Mutating an antibody against the RelE toxin

Our target is the addiction module toxin RelE from the Parcubacteria group, possibly just one domain of it: MNMLNVVYYVRSADGISPIKEDLEKIKKDSIKAKIKAAIAHVAERNGRASYVISKNIRGFHFSEIRIKFPRNLYRVLYFIWRDRKLILLHMFVKQEGEETPVKELSAAEKRYADFISHANSY

Our starting binder is an antibody Fv, with a heavy and a light chain: VH: EVQLVESGGGLVQPGGSLRLSCAASGFDVDDYKMHWVRQSPGKGLEWVARINLYEGYKRYADSVKGRFTISADTSKNTAYLQMNSLRAEDTAIYYCSRSDDSGPDFLDYWGQGTLVTVSS VL: DIQMTQSPILLSASVGDRVTITCRASQDFLGALAWYQQRTNGSPRLLIYSADRLESGVPSRFSGSRSGTDFTLTISSLQPEDEADYYCQQSGDKSLTFGAGTKVEIK

Residues are numbered sequentially along each chain, with no antibody numbering scheme. The target's site has strands bearing the basic K55, R66, R75 and K94, a loop with R58, G59 and F60, another running from G97 through the acidic E98 and E99, and a helical stretch with V102, L105, S106 and E109. Every structure and every verdict on binding you will see is computed, and none has been checked by experiment.

1. We begin with heavy S102P/D108W, both in CDR-H3. S102 hydrogen-bonds to target E64, and D108 forms a salt bridge with target R58. The mutant scores far below the start and has no reliable pose. Losing both polar contacts may be the cost, but we cannot separate them.

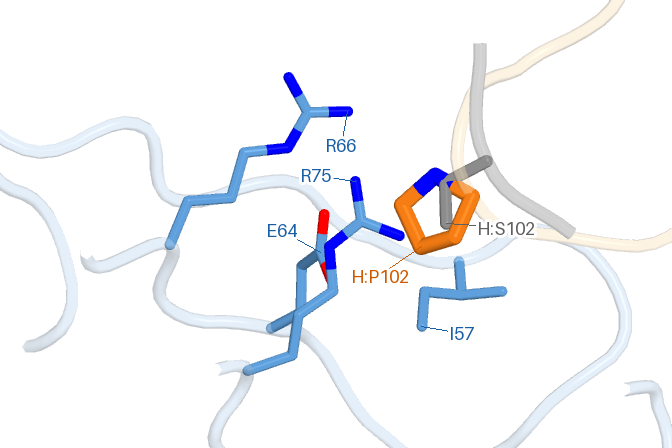
Heavy S102P near target I57, E64, R66 and R75, with the old side chain gray, the new one orange and target residues blue. The close-ups each come from a single predicted structure, whose polar contacts are dashed; the description keeps to bonds found in a majority of the models.

2. Now take heavy Y54W in CDR-H2, where the tyrosine rests against target I53 and R66. This is expected to be a weaker binder than the start. The model cannot place it with confidence; perhaps the larger ring fits poorly.

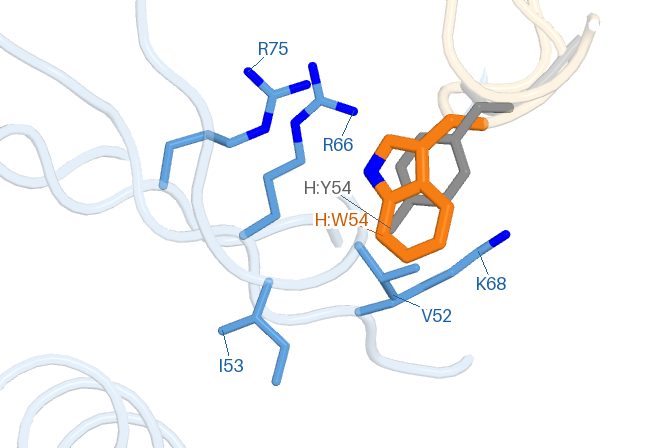
Heavy Y54W with target I53, R66 and K68.

3. Heavy Y54E with light S50N swaps that same tyrosine for an acid and changes a serine that only grazes target G59. The pair scores far below the start. With no dependable pose, we cannot tell which mutation matters.

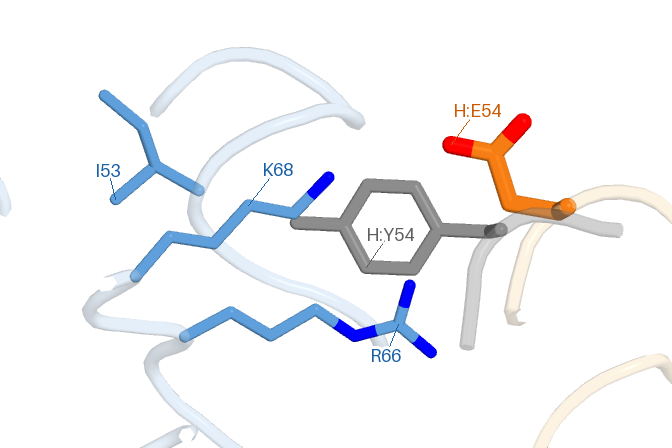
Heavy Y54E with target I53, R66 and K68.

4. Next comes heavy Y54E/D105N/D108W with light L30E. Heavy Y54 lies on target I53 and R66, heavy D105 has no lasting contact, and heavy D108 pairs with target R58. Light L30 sits against target F60, V102, L105 and S106. This mutant scores above the start and becomes the best design so far.

Heavy E54 now bridges to target K55 and R66, heavy N105 hydrogen-bonds to target E99, and heavy W108 lies against target R58. Light E30 touches target V102 and hydrogen-bonds to target S106. Target E99 also trades its salt bridge with heavy R59 for one with heavy K33. An acid facing the basic strands and one fewer near target E99 plausibly help, though no single mutation can take the credit.

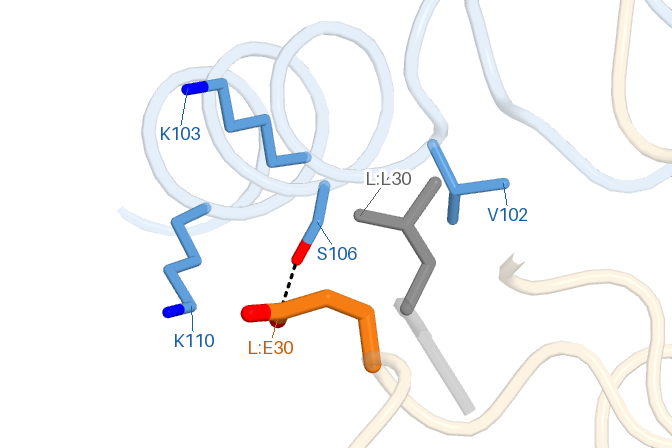
Light L30E with target V102, K103, S106 and K110, the old binder laid onto the new pose.

5. On this new background, heavy E55R reverses a charge that pairs with target R66, R75 and K94. We get a much weaker predicted binder, with no trustworthy pose. An arginine facing that basic cluster is probably repelled.

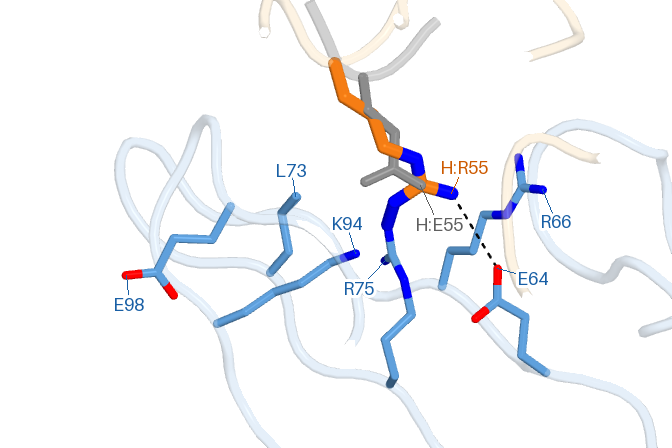
Heavy E55R with target R66, R75 and K94.

6. Heavy S102P returns on its own, replacing a serine that now hydrogen-bonds to target E64 and R66. It scores above the best design so far, and we keep it. The proline nestles against target K55, I57 and E64, while target R58 loses a salt bridge with heavy D100 and gains one with light E55. A compact, rigid ring may suit this spot and steady the loop. Notice that both mutations of mutant 1 are now present, so their effect depends on the surrounding residues.

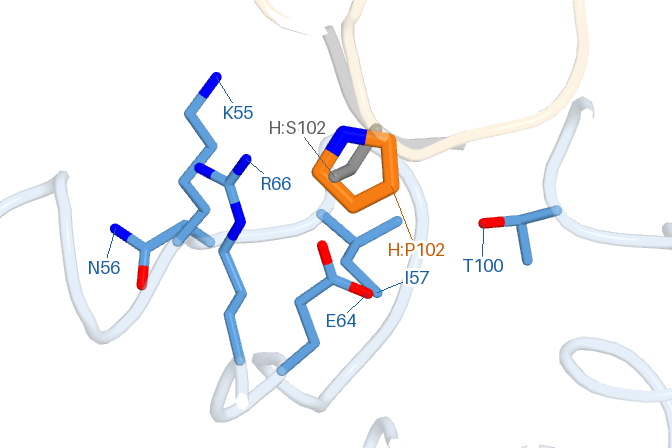
Heavy S102P with target K55, I57, E64 and R66.

7. Consider heavy P104I/N105R. The proline contacts target F60 and L105, and the asparagine at this stage only brushes target E99. The mutant is expected to be a far weaker binder than the best design so far. Its pose is unresolved, so a disturbed CDR-H3 shape is only a guess.

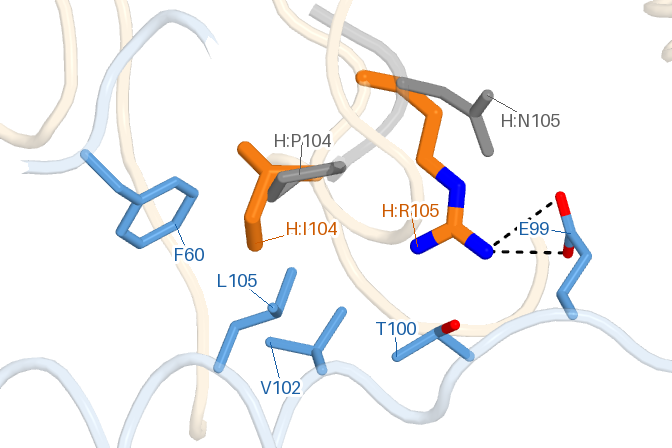
Heavy P104I/N105R with target F60, E99, V102 and L105.

8. In heavy D31N/F106W, the aspartate touches target Y51, while the phenylalanine currently has no consistent contact. A stronger binder is predicted, and this becomes the best design so far. Heavy N31 only skims target K55, but heavy W106 reaches target F60. That aromatic packing is a reasonable explanation, although neither mutation is tried alone.

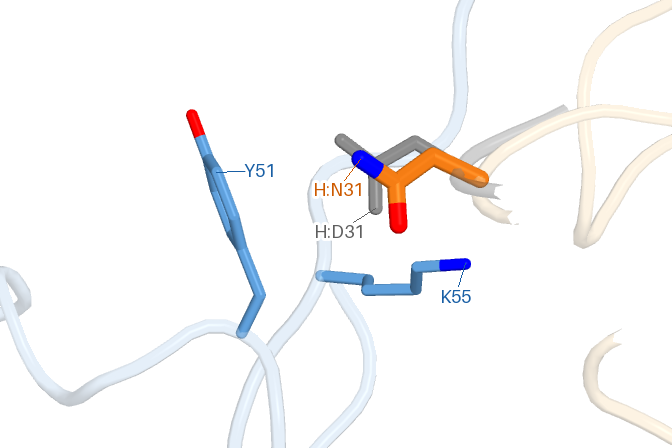
Heavy D31N with target Y51 and K55.

9. Now we try heavy E54K/P102T/W108D with light E30L. Heavy E54 pairs with target K55 and R66, heavy P102 lies against target K55, I57 and E64, and heavy W108 against target R58. Light E30 touches target V102, K103 and S106. The result scores far below the best design so far.

Heavy T102 hydrogen-bonds to target E64, heavy D108 restores a salt bridge to target R58, and light L30 touches target V102 and S106. But heavy K54 puts a positive charge beside target R66, which also loses its bridge to heavy E55. That clash is a likely contributor among the four changes.

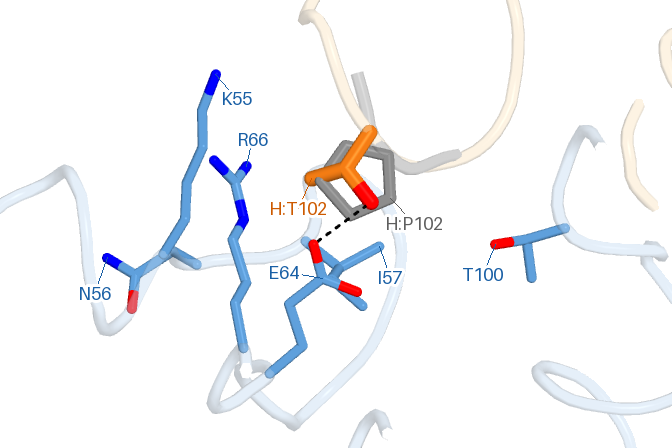
Heavy P102T with target K55, I57, E64 and R66.

10. Heavy K33H/E55Q/D100Y/W106L reaches across the site. K33 pairs with target E99, E55 with target R66, R75 and K94, D100 touches target R58, and W106 touches target F60. We expect a much weaker binder, and no convincing pose emerges. Neutralizing salt-bridge partners on two fronts could explain it, but the blame cannot be divided.

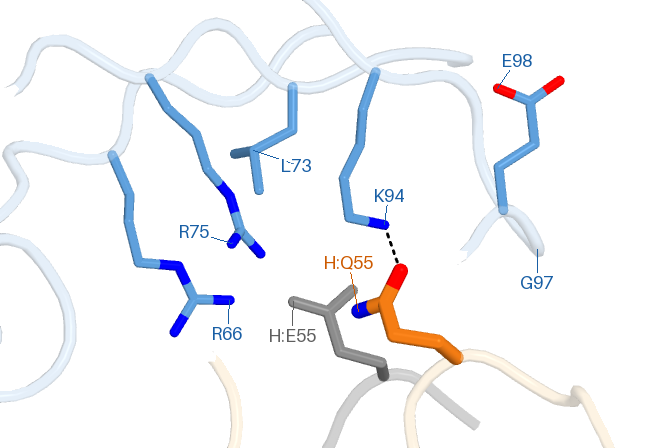
Heavy E55Q with target R66, R75 and K94.

11. Next is heavy D101Q with light Y49R. The aspartate holds target K55 by a salt bridge and a backbone hydrogen bond, and the framework tyrosine covers target G59. This pair scores below the best design so far. Heavy Q101 keeps only the hydrogen bond. Light R49 bonds to the backbone of target G59, but light E55 loses its bridge to target R58. The lost charge pairs probably outweigh the new bond.

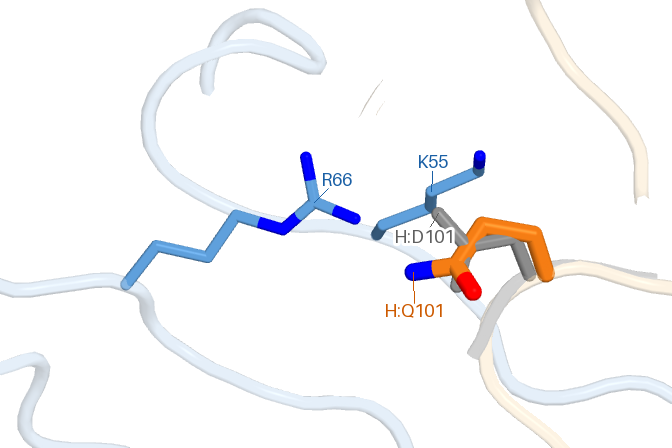
Heavy D101Q with target K55 and R66.

12. Heavy Y57H/R59L/P102T/G103K alters two loops. Y57 lies along target G97 and E99, hydrogen-bonding to the latter, and R59 bonds to the backbone of target G97. P102 sits against target K55, I57 and E64, and G103 grazes target I57 and L105. The mutant scores far below the best design so far, with no credible pose. Lysine may be too bulky for the glycine's place, though any of the four could be responsible.

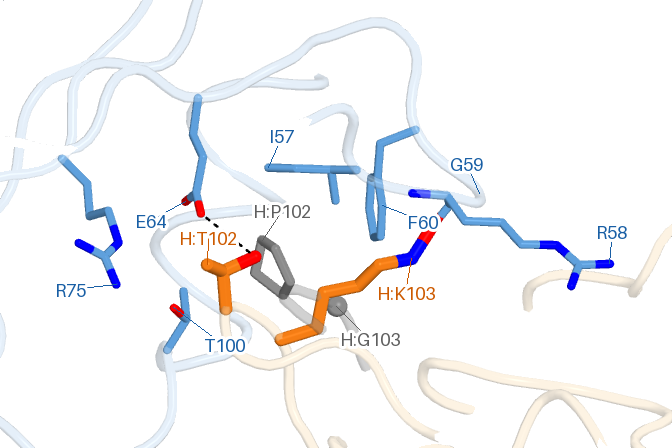
Heavy P102T/G103K with target I57, R58, F60 and E64.

13. Take heavy K33H/D101Q/P104L with light Y49L. Heavy K33 and D101 pair with target E99 and K55 respectively, heavy P104 contacts target F60, V102 and L105, and light Y49 covers target G59. A far weaker binder is expected. Both leucines keep the old partners, but heavy H33 and Q101 lose their salt bridges, and heavy N105 loses its hydrogen bond to target E99. Those polar losses seem the likeliest cause, despite a new bridge from light E30 to target K110.

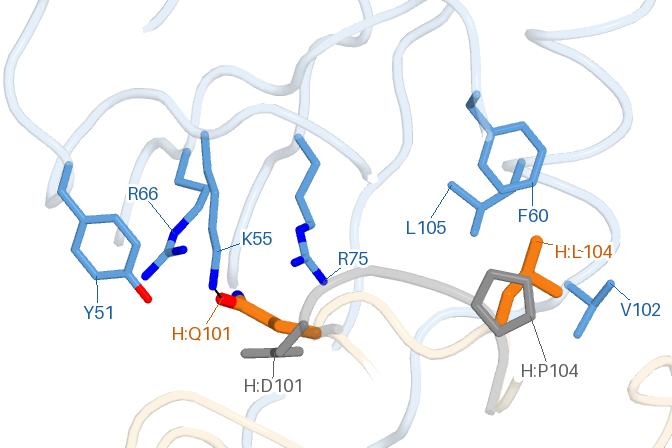
Heavy P104L/D101Q with target K55, F60, V102 and L105.

14. In heavy Y57D/N105R/Y109H with light A32V, heavy Y57 and N105 both start out hydrogen-bonded to target E99. Heavy Y109 just reaches target R58, and light A32 touches target V102. This scores far below the best design so far. Heavy H109 gains a hydrogen bond to target R58, and light V32 stays on target V102. However, heavy D57 retains only target G97, and heavy R105 leans on target E99 without a salt bridge. Loosening the hold on this acidic loop, and placing an acid near it, may be what hurts.

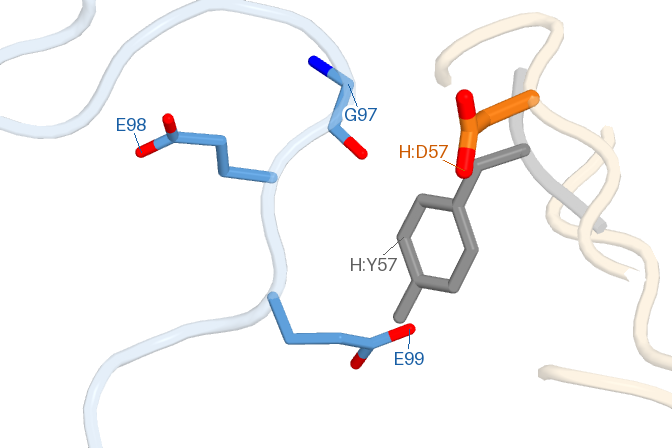
Heavy Y57D with target G97, E98 and E99.

15. Light R53G removes a CDR-L2 side chain that bonds to the backbone of target G59 and pairs with target E109. The prediction is a weaker binder. Glycine makes no stable contact, which suggests that the arginine's reach and charge are useful here.

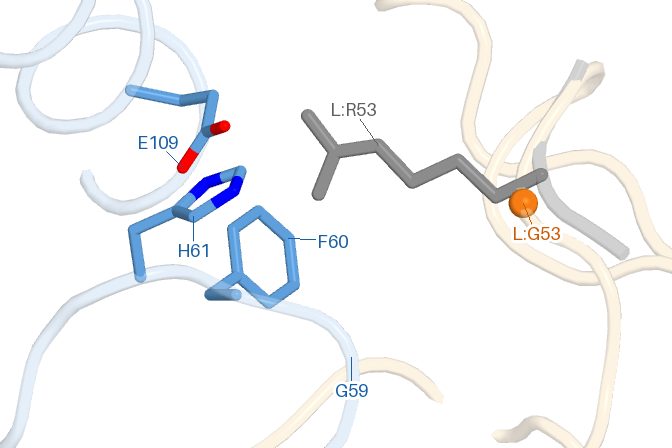
Light R53G with target G59, F60, H61 and E109.

16. Heavy D100Q replaces an aspartate that rests against target R58. It scores below the best design so far. Glutamine touches the same residue, so the contacts do not explain the drop. Possibly the negative charge eases the closeness of target R58 and heavy R98, even without a salt bridge.

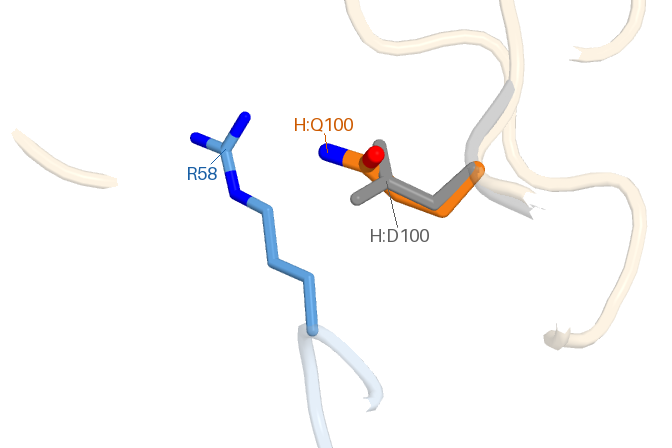
Heavy D100Q with target R58.

17. Heavy P102L replaces the ring lying against target K55, I57 and E64. The mutant is expected to be a much weaker binder. Leucine keeps target I57 and E64 and extends to target R75, T100 and L105. Meanwhile, heavy E54 switches from target K55 to K68, and heavy E55 loses its bridges to target R66 and K94. The larger side chain appears to shift the neighboring charge network, so touching more of the target need not help.

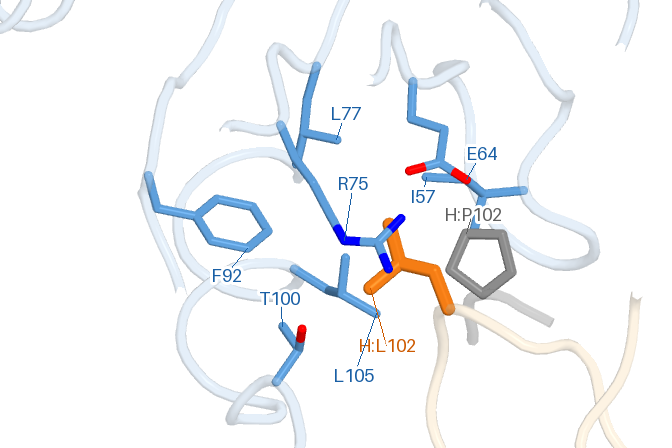
Heavy P102L with target I57, E64, R75, T100 and L105.

The best design overall is mutant 8, carrying heavy D31N/Y54E/S102P/D105N/F106W/D108W and light L30E. It scores far above the start, with a moderately confident predicted interface.

Here is its sequence: VH: EVQLVESGGGLVQPGGSLRLSCAASGFDVDNYKMHWVRQSPGKGLEWVARINLEEGYKRYADSVKGRFTISADTSKNTAYLQMNSLRAEDTAIYYCSRSDDPGPNWLWYWGQGTLVTVSS VL: DIQMTQSPILLSASVGDRVTITCRASQDFEGALAWYQQRTNGSPRLLIYSADRLESGVPSRFSGSRSGTDFTLTISSLQPEDEADYYCQQSGDKSLTFGAGTKVEIK

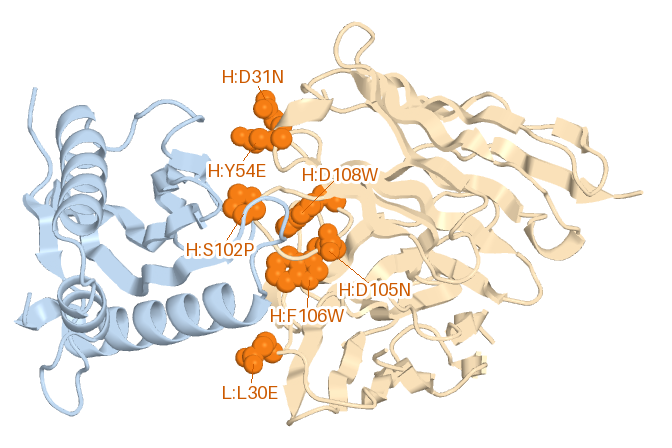
The whole final complex, with the target pale blue, the binder pale orange and side chains that differ from the start as orange spheres.

So what does this target want? The predictions favor acids at heavy 54, 55 and 101, facing target K55, R66, R75 and K94. Around target E99, they favor a design with basic heavy K33 and R50 and hydrogen-bonding heavy Y57 and N105. Light R53 serves target G59 and E109, and aspartate is preferred to glutamine at heavy 100, beside target R58.

For packing, they favor a compact proline at heavy 102 against target I57, once the changes of mutant 4 are in place. The best design also sets heavy P104 and W106 against target F60, heavy W108 against target R58, and light E30 against the helix, though these are only varied alongside other mutations. The predictions argue against positive charges facing the basic strands, leucine at heavy 102, and stripping the polar partners from target E99 or E109.